# Exploring an antibody interface with a staphylococcal DUF2922 protein

The starting design is an antibody Fv set against a DUF2922 domain-containing protein from Staphylococcus auricularis. All structures and outcomes here are computed predictions, unverified by experiment.

Target sequence: MNQTLELIFTDHTNKQIKLSLPNIITVPSETVVRDNMKALLDLDILRPTSGIPSRIHSAQLISKTTQTIFTYQPAHA

Starting design: VH: QVQLVQSGAEVKKPGSSVKVSCKASGGTFGKHLISWVRQAPGQGLEWMGGIVPKIDLPNYAQKFQGRVTITADESTSTAYMELSSLRSEDTAVYYCARGEQLQSPLDFWGQGTLVTVSS VL: DIQMTQSPSSLSASVGDRVTITCRASQSISSYLNWYQQKPGKAPKLLIYAASKLQSGVPSRFSGSGSGTDFTLTISSLQPEDFATYYCQQDDEFPFTFGQGTKVEIK

The predicted pose of the binder on its target:
Amino acid sequence: MNQTLELIFTDHTNKQIKLSLPNIITVPSETVVRDNMKALLDLDILRPTSGIPSRIHSAQLISKTTQTIFTYQPAHA
Amino acid sequence: QVQLVQSGAEVKKPGSSVKVSCKASGGTFGKHLISWVRQAPGQGLEWMGGIVPKIDLPNYAQKFQGRVTITADESTSTAYMELSSLRSEDTAVYYCARGEQLQSPLDFWGQGTLVTVSS
Amino acid sequence: DIQMTQSPSSLSASVGDRVTITCRASQSISSYLNWYQQKPGKAPKLLIYAASKLQSGVPSRFSGSGSGTDFTLTISSLQPEDFATYYCQQDDEFPFTFGQGTKVEIK
């Protein structure tokens, strides 16, 4: 499974700060996600260089698939 | 001050599982990232996954997803890494290591646990 | 996943030499780059964090520089106790990844 859980927080200026958790097999419930996002803020364990998160904003599960239509063929020497 | 003491070496057969423990002392336990890092003989370091004990969202490297389970028990200040369906290439030293925050260096390391997988 | 590539894979040097090890990330990791030293049979030891910050208790002959994708560990005057393997590691995003290591040997 190629799924990533994105946790979106905002700082006091409403700038978004993202924590990505890749390689998710079991999708957590909304309750688990909300509780853990609150815990992340309360534990003060998030220290991104782009700002200090203060509020929960959203969470998303993202899947990406790639299908190759063609690929480069090296020039015949 | 912070110390991480791991369980002893293990010898396992292919197809079995191993569970390595990592007991923390000398600091707080529940609010720090505990990572598991392995090193096969003569090879480099490989991050397997991590957990913050108070957070119910462990994360694993894709290579180990489906075979590794990382857990923590706050009452004993102990983290665990269980690796299943063992193969000979899983022979390695397994380290636990602590980072103060999610995006922080691994500043405290356990002594390592040698797991040997042989038939 | 972010690939971390170290160069060189090994080097030989004499006591007193200036040693430079490079680390390249496959995408920008800002300054989320750490350097570790490891001696045979021992756990890794943190030397540098946040690309350039010296860990407490680490000699000032160790320094780090860089940001974005290209990073450097420098040992200004190599000492006998510095013969070890050095690893870079990114902590910008999960999964955390290490470089393949650089072995520094006595000439």

Heavy and light chain residues carry the prefixes H: and L:, while target residues have none. Numbering runs sequentially along each chain.

CDR-H2 lies against a target helix, with H:I55 touching N36, A39, L40 and L43. H:L102 in CDR-H3 meets L19 and pairs its backbone with that of I45. On the light chain, L:F94 rests on the strand residues L21 and P22, and L:Y32 reaches T49 in a loop. Each candidate is compared with the parent sequence, the best design so far.

## 1. L:Y32M

Problem: After L:Y32M, how well does this binder bind?

Solution: Probably better than before. This CDR-L1 position still touches T49, although its hydrogen bond to the T49 backbone disappears, as does one from H:Q101 to the D44 backbone. Flexible methionine may fit the loop more comfortably, but the contacts do not explain the gain. The candidate becomes the parent sequence.

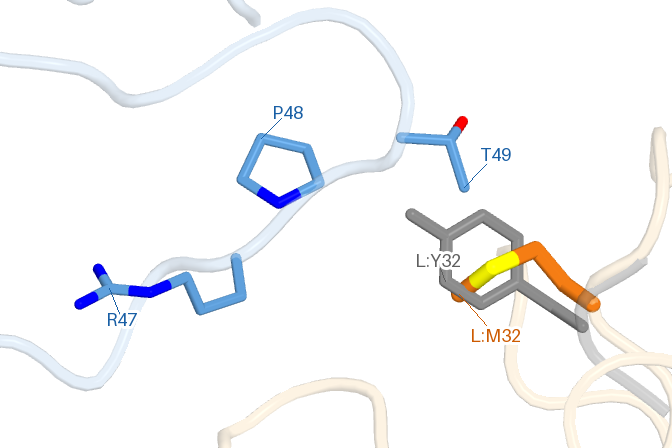
L:Y32M beside R47, P48 and T49, with the old side chain gray, the new one orange and target residues blue. Throughout, dashed lines are the polar contacts of just the one model drawn; only those that persist from model to model count as bonds in the text.

## 2. H:L57R and H:L102I

Problem: Is the H:L57R, H:L102I variant a weaker or stronger partner for the target?

Solution: Much weaker, it appears, with no reliable placement on the target. In the parent, H:L57 of CDR-H2 sits among L5, L21, P28 and N36, a mostly nonpolar setting for arginine's charge. Isoleucine's branching could also disturb the H:L102 backbone pairing with I45. Either might be responsible, and neither is kept.

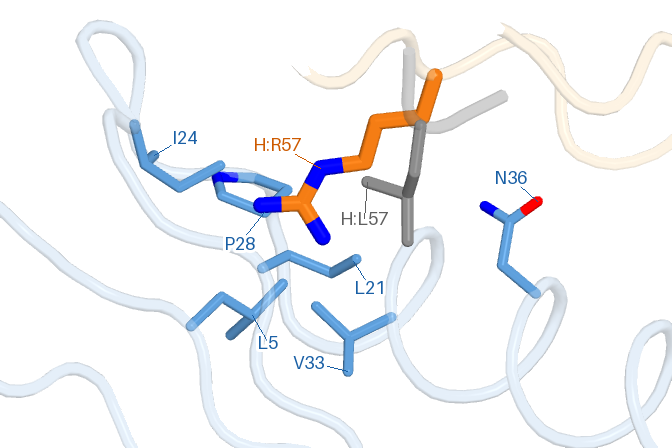
H:L57R laid onto the earlier design's pose, near L5, L21, P28 and N36.

## 3. H:D56S and L:M32Y

Problem: Is binding lost with H:D56S and L:M32Y?

Solution: No, it is predicted to be preserved. In CDR-H2, serine keeps the backbone hydrogen bond to N36 and adds one from its side chain. The restored tyrosine hydrogen-bonds to T49, and H:Q101 regains D44. Since methionine was favored earlier, serine may be offsetting its removal. The parent stands.

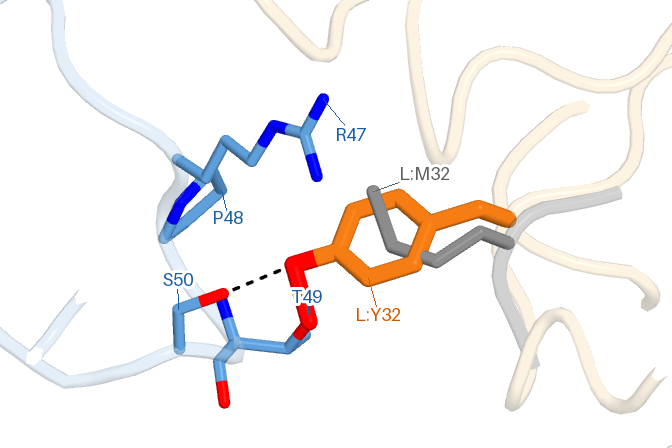
L:M32Y beside R47, P48, T49 and S50.

## 4. H:I55V and H:L102G

Problem: If H:I55V and H:L102G were the only differences from the parent sequence, would binding remain the same?

Solution: No, it is expected to fall sharply, and the binder's position becomes uncertain. Valine shortens the side chain covering N36, A39, L40 and L43. Glycine removes the one meeting L19 and may loosen CDR-H3. Lost nonpolar packing is a plausible cause, though the mutations cannot be judged separately. Both are dropped.

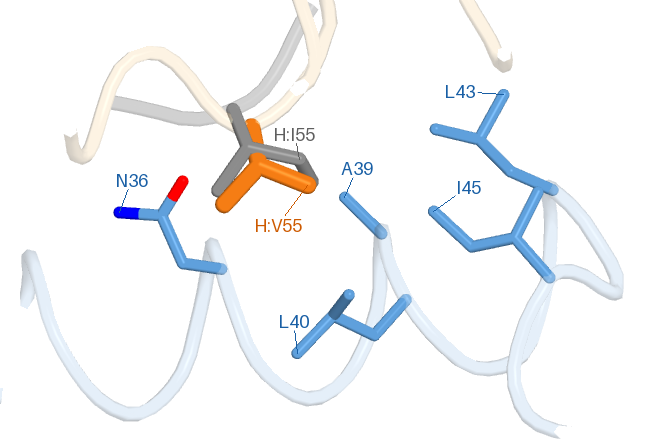
H:I55V laid onto the earlier design's pose, near N36, A39, L40 and L43.

## 5. H:I55Y and H:N59I

Problem: How well does the binder bind after H:I55Y and H:N59I?

Solution: Probably far less well, and no dependable binding geometry emerges. Tyrosine may be too bulky for the helix surface that H:I55 covers. Further along CDR-H2, isoleucine cannot make the side-chain hydrogen bond that H:N59 offers the P22 backbone. Either could matter, and the parent stays.

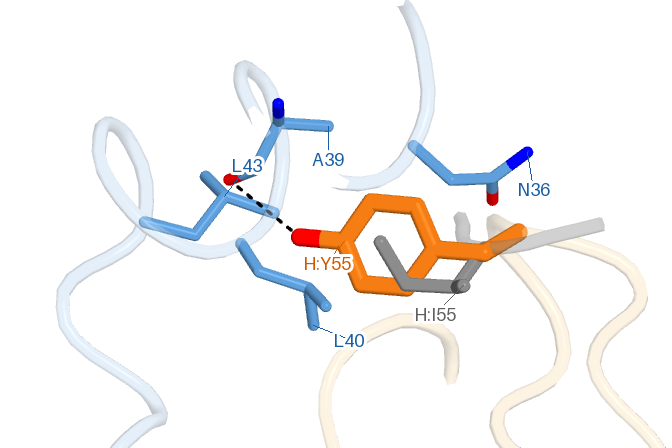
H:I55Y beside N36, A39, L40 and L43.

## 6. L:F94V

Problem: Does L:F94V make a weaker or stronger partner for the target?

Solution: A much weaker one, it appears, without a convincing docked arrangement. In the parent, this CDR-L3 phenylalanine lies across L19, L21 and P22. Valine is also nonpolar but probably too short to cover that strand. Phenylalanine is retained.

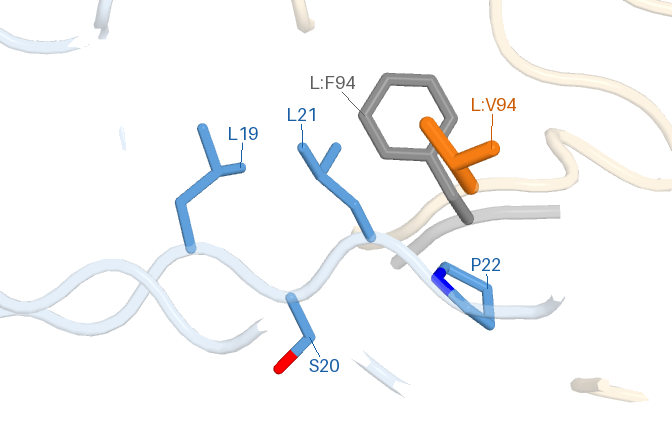
L:F94V beside L19, S20, L21 and P22.

## 7. H:D56T

Problem: Is binding lost with H:D56T?

Solution: No, a gain is predicted. Threonine keeps the backbone hydrogen bond to N36 and adds one through its hydroxyl, as serine does. A small, neutral side chain that can donate a hydrogen bond seems to suit this asparagine better than aspartate. The mutation is carried forward.

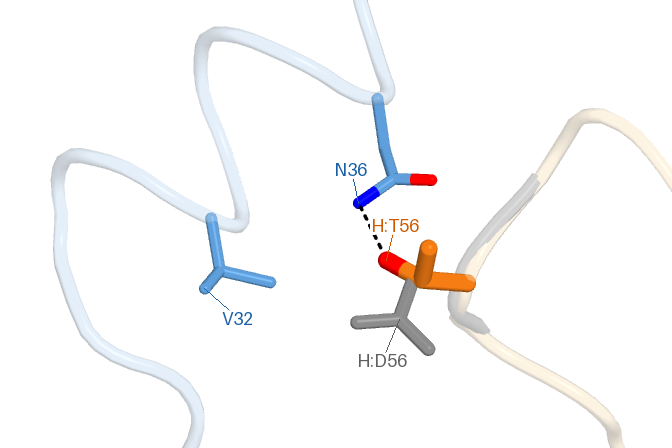
H:D56T beside V32 and N36.

## 8. H:I55S and H:T56L

Problem: If only H:I55S and H:T56L were changed, would binding remain the same?

Solution: No, the model predicts a large decrease. Serine gives up isoleucine's packing against the helix, leaving a backbone hydrogen bond to N36. Leucine loses threonine's hydrogen bonding and only grazes N36. A new bond from the H:L57 backbone to N36 apparently cannot compensate, and the candidate is discarded.

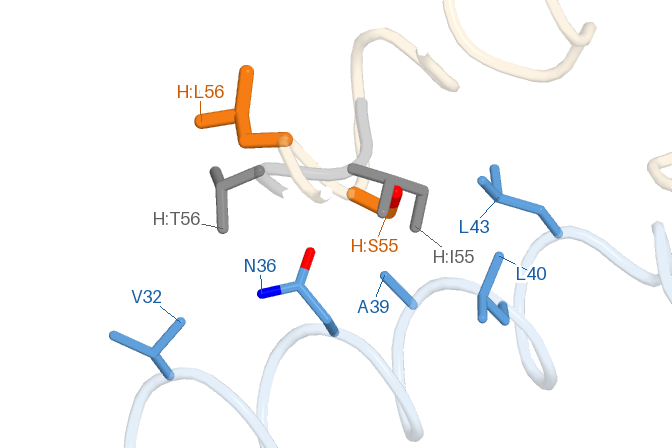
H:I55S and H:T56L near V32, N36, A39, L40 and L43.

## 9. H:Q101V

Problem: After H:Q101V, how well does this binder bind?

Solution: Probably about as well as before. Glutamine and valine both lie against I45 and R47 from this CDR-H3 position. Glutamine has no steady hydrogen bond to the target in the parent, so its amide may be dispensable. The parent is unchanged.

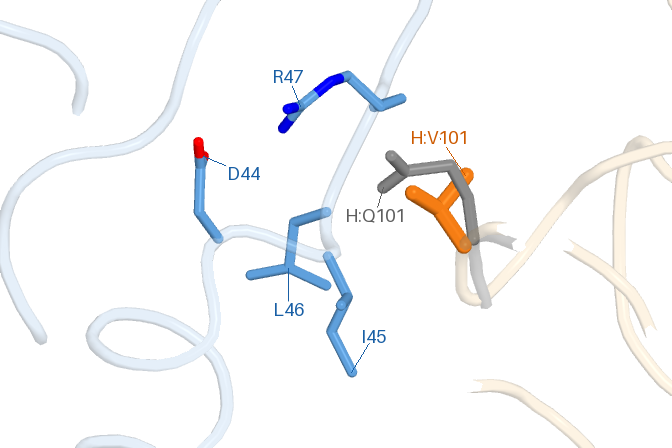
H:Q101V beside D44, I45, L46 and R47.

## 10. H:Q101V and L:D91Y

Problem: Is the H:Q101V, L:D91Y variant a weaker or stronger partner?

Solution: Stronger, it appears. Valine again preserves contact with I45 and R47. Because it makes little difference alone, the gain points to L:D91Y or to the combination. Neither residue at this CDR-L3 position touches the target steadily, so any effect may be indirect, perhaps through support of neighboring loops. Both mutations join the parent sequence.

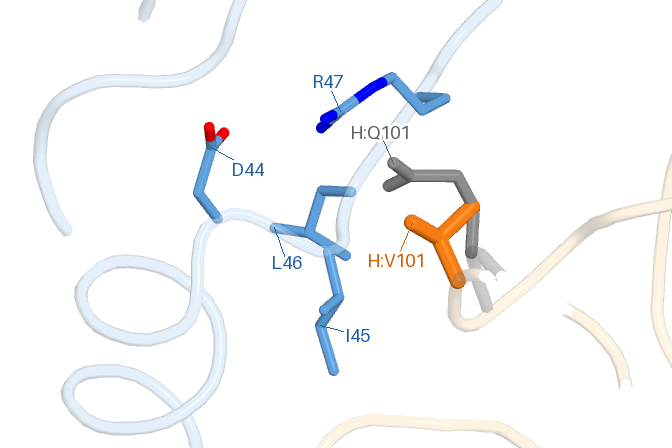
H:Q101V with the target's D44, I45, L46 and R47.

## 11. H:T56D and L:M32Y

Problem: Is binding lost with H:T56D and L:M32Y?

Solution: Yes, it is predicted to decline. Aspartate forfeits the side-chain hydrogen bond to N36. Tyrosine still touches T49 and now bonds to the R47 backbone, but that is apparently not enough. The result agrees with the separate gains from threonine and methionine, which both remain.

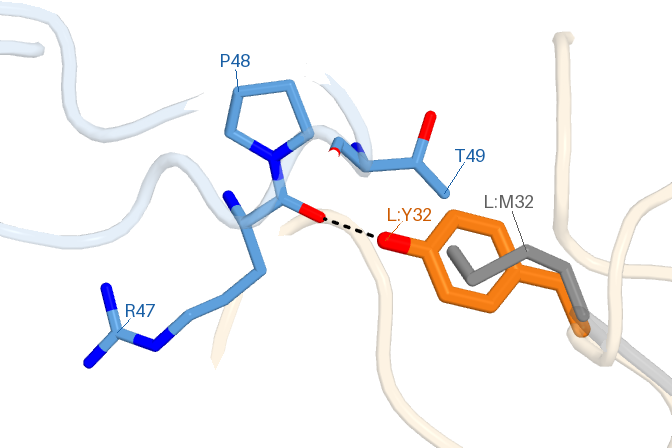
L:M32Y beside R47, P48 and T49.

## 12. L:F94H

Problem: If L:F94H were the only difference from the parent sequence, would binding remain the same?

Solution: No, it would probably drop steeply. Histidine loses L21 and only brushes P22. H:N59 also loses its hydrogen bond to the P22 backbone, while the framework residue H:Q65 gains contact with N23. A smaller, more polar ring seems ill suited to this nonpolar patch, and it is not adopted.

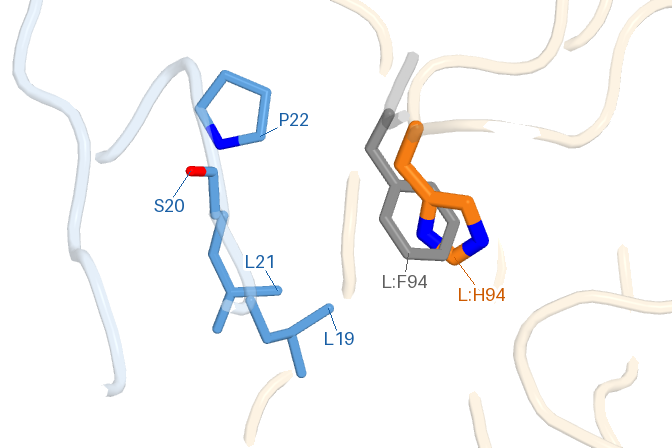
L:F94H beside L19, S20, L21 and P22.

## 13. L:F94L

Problem: How well does the binder bind after L:F94L?

Solution: Probably less well, though the loss is milder than with valine or histidine. Leucine holds on to P22 but loses L21. It offers nonpolar character and more reach than valine, yet apparently lacks the breadth of a phenyl ring. The parent stays.

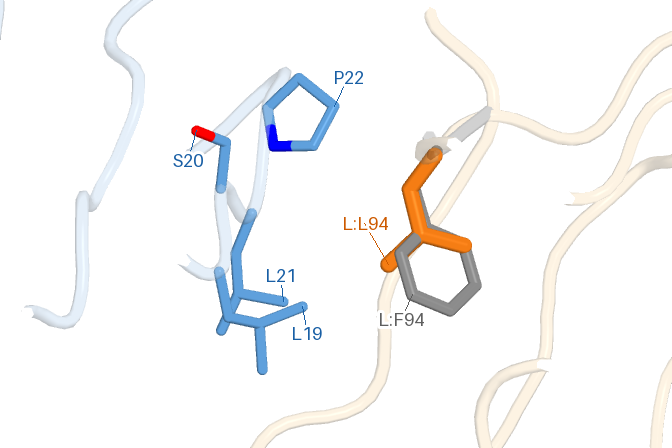
L:F94L beside L19, S20, L21 and P22.

## 14. L:D92E and L:F94R

Problem: Is the L:D92E, L:F94R variant a weaker or stronger partner?

Solution: Far weaker, it appears. In CDR-L3, glutamate only skims T49, as aspartate does. Arginine still reaches L21 and P22, and H:L102 gains L40, so lost contacts do not explain the decline. Charge against a nonpolar patch is a likely cause, although a role for glutamate cannot be excluded. Neither is kept.

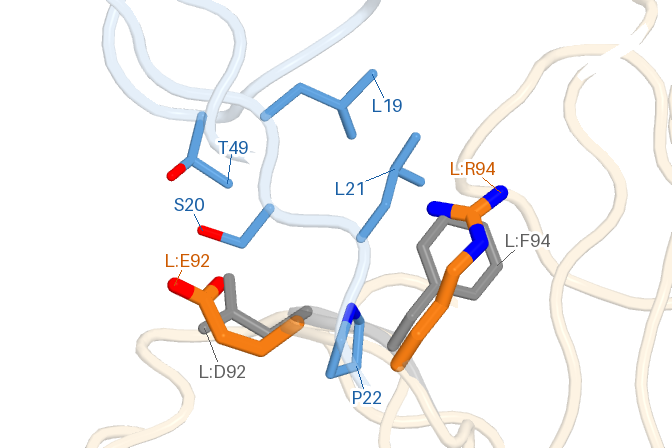
L:F94R and L:D92E with L19, S20, L21, P22 and T49.

## 15. H:I55L and H:T56S

Problem: Is binding lost with H:I55L and H:T56S?

Solution: No, it is expected to hold. Leucine covers N36, A39 and L40 but misses L43, while serine preserves the hydrogen bonding to N36. H:L57 trades L21 for V32 and adds a backbone bond to N36. Conserving the chemistry seems to make this pair tolerable, but the parent is retained.

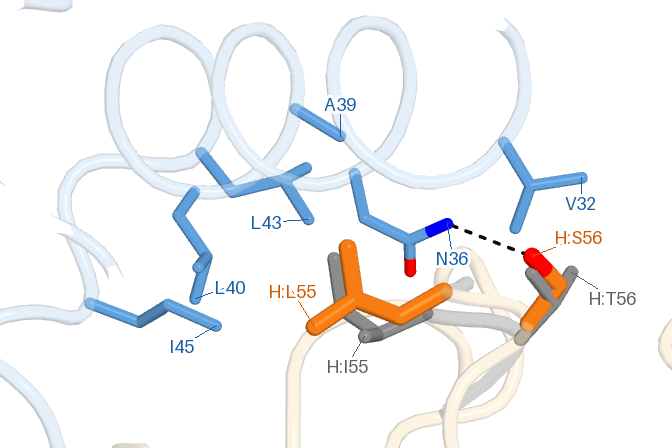
H:I55L and H:T56S near V32, N36, A39, L40 and L43.

## 16. H:V101Y

Problem: If H:V101Y were the only change, would binding remain the same?

Solution: Yes, about the same, by prediction. Tyrosine lies against I45 and R47 just as valine does, and H:L102 picks up L46 without evident benefit. The position seems to have room for quite different side chains. Valine stays.

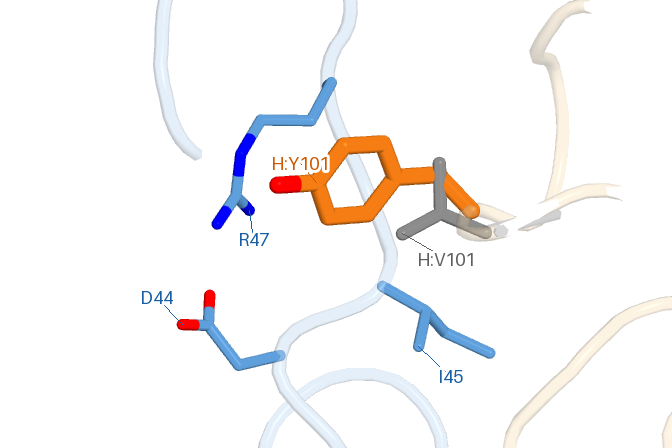
H:V101Y beside D44, I45 and R47.

## 17. H:T56I

Problem: After H:T56I, how well does this binder bind?

Solution: Probably less well than before. Isoleucine keeps the backbone bond to N36 and touches V32, but loses the side-chain hydrogen bond. H:L57 again exchanges L21 for V32. Since isoleucine shares threonine's branching, the missing hydroxyl is the likelier explanation. Threonine is retained.

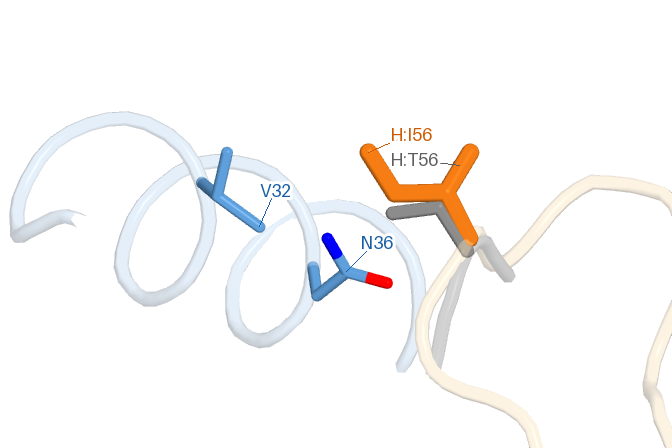
H:T56I beside V32 and N36.

## What the target wants from a binder

The best design overall is candidate 10, carrying H:D56T, H:Q101V, L:Y32M and L:D91Y. It is predicted to bind far better than the starting design, with a confidently modelled interface.

Final design: VH: QVQLVQSGAEVKKPGSSVKVSCKASGGTFGKHLISWVRQAPGQGLEWMGGIVPKITLPNYAQKFQGRVTITADESTSTAYMELSSLRSEDTAVYYCARGEVLQSPLDFWGQGTLVTVSS VL: DIQMTQSPSSLSASVGDRVTITCRASQSISSMLNWYQQKPGKAPKLLIYAASKLQSGVPSRFSGSGSGTDFTLTISSLQPEDFATYYCQQYDEFPFTFGQGTKVEIK

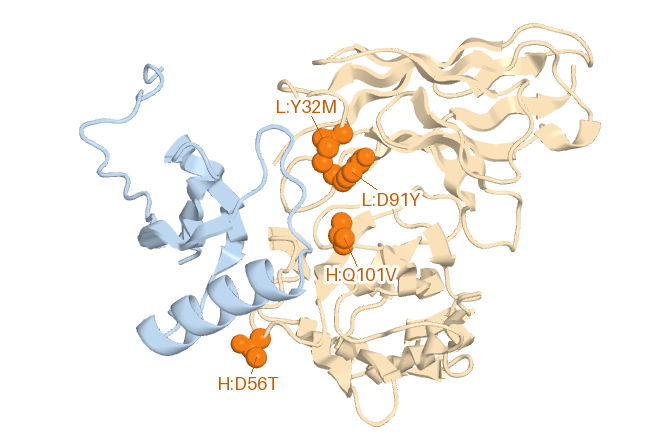
The final complex, with the target pale blue, the binder pale orange and side chains that differ from the start as orange spheres.

The predictions favor a broad, nonpolar ring at L:94 over L21 and P22, where phenylalanine outperforms every replacement tried. On the helix, they favor a mid-sized aliphatic residue at H:55 beside a small hydroxyl side chain at H:56 that bonds to N36. Threonine serves there, and serine appears workable.

H:L57 and H:L102 supply further nonpolar packing, while H:N59 bonds to the P22 backbone. These seem worth preserving, although they are only mutated in pairs. Methionine is favored over tyrosine at L:32, and tyrosine at L:91 appears helpful alongside H:V101 despite lacking steady target contact. H:101 itself tolerates glutamine, valine or tyrosine.

The predictions argue against smaller or polar residues at L:94, losing the hydroxyl at H:56 and, less certainly, large size changes at H:55 or charge on the nonpolar patches. Extra contacts alone do not reliably improve predicted binding.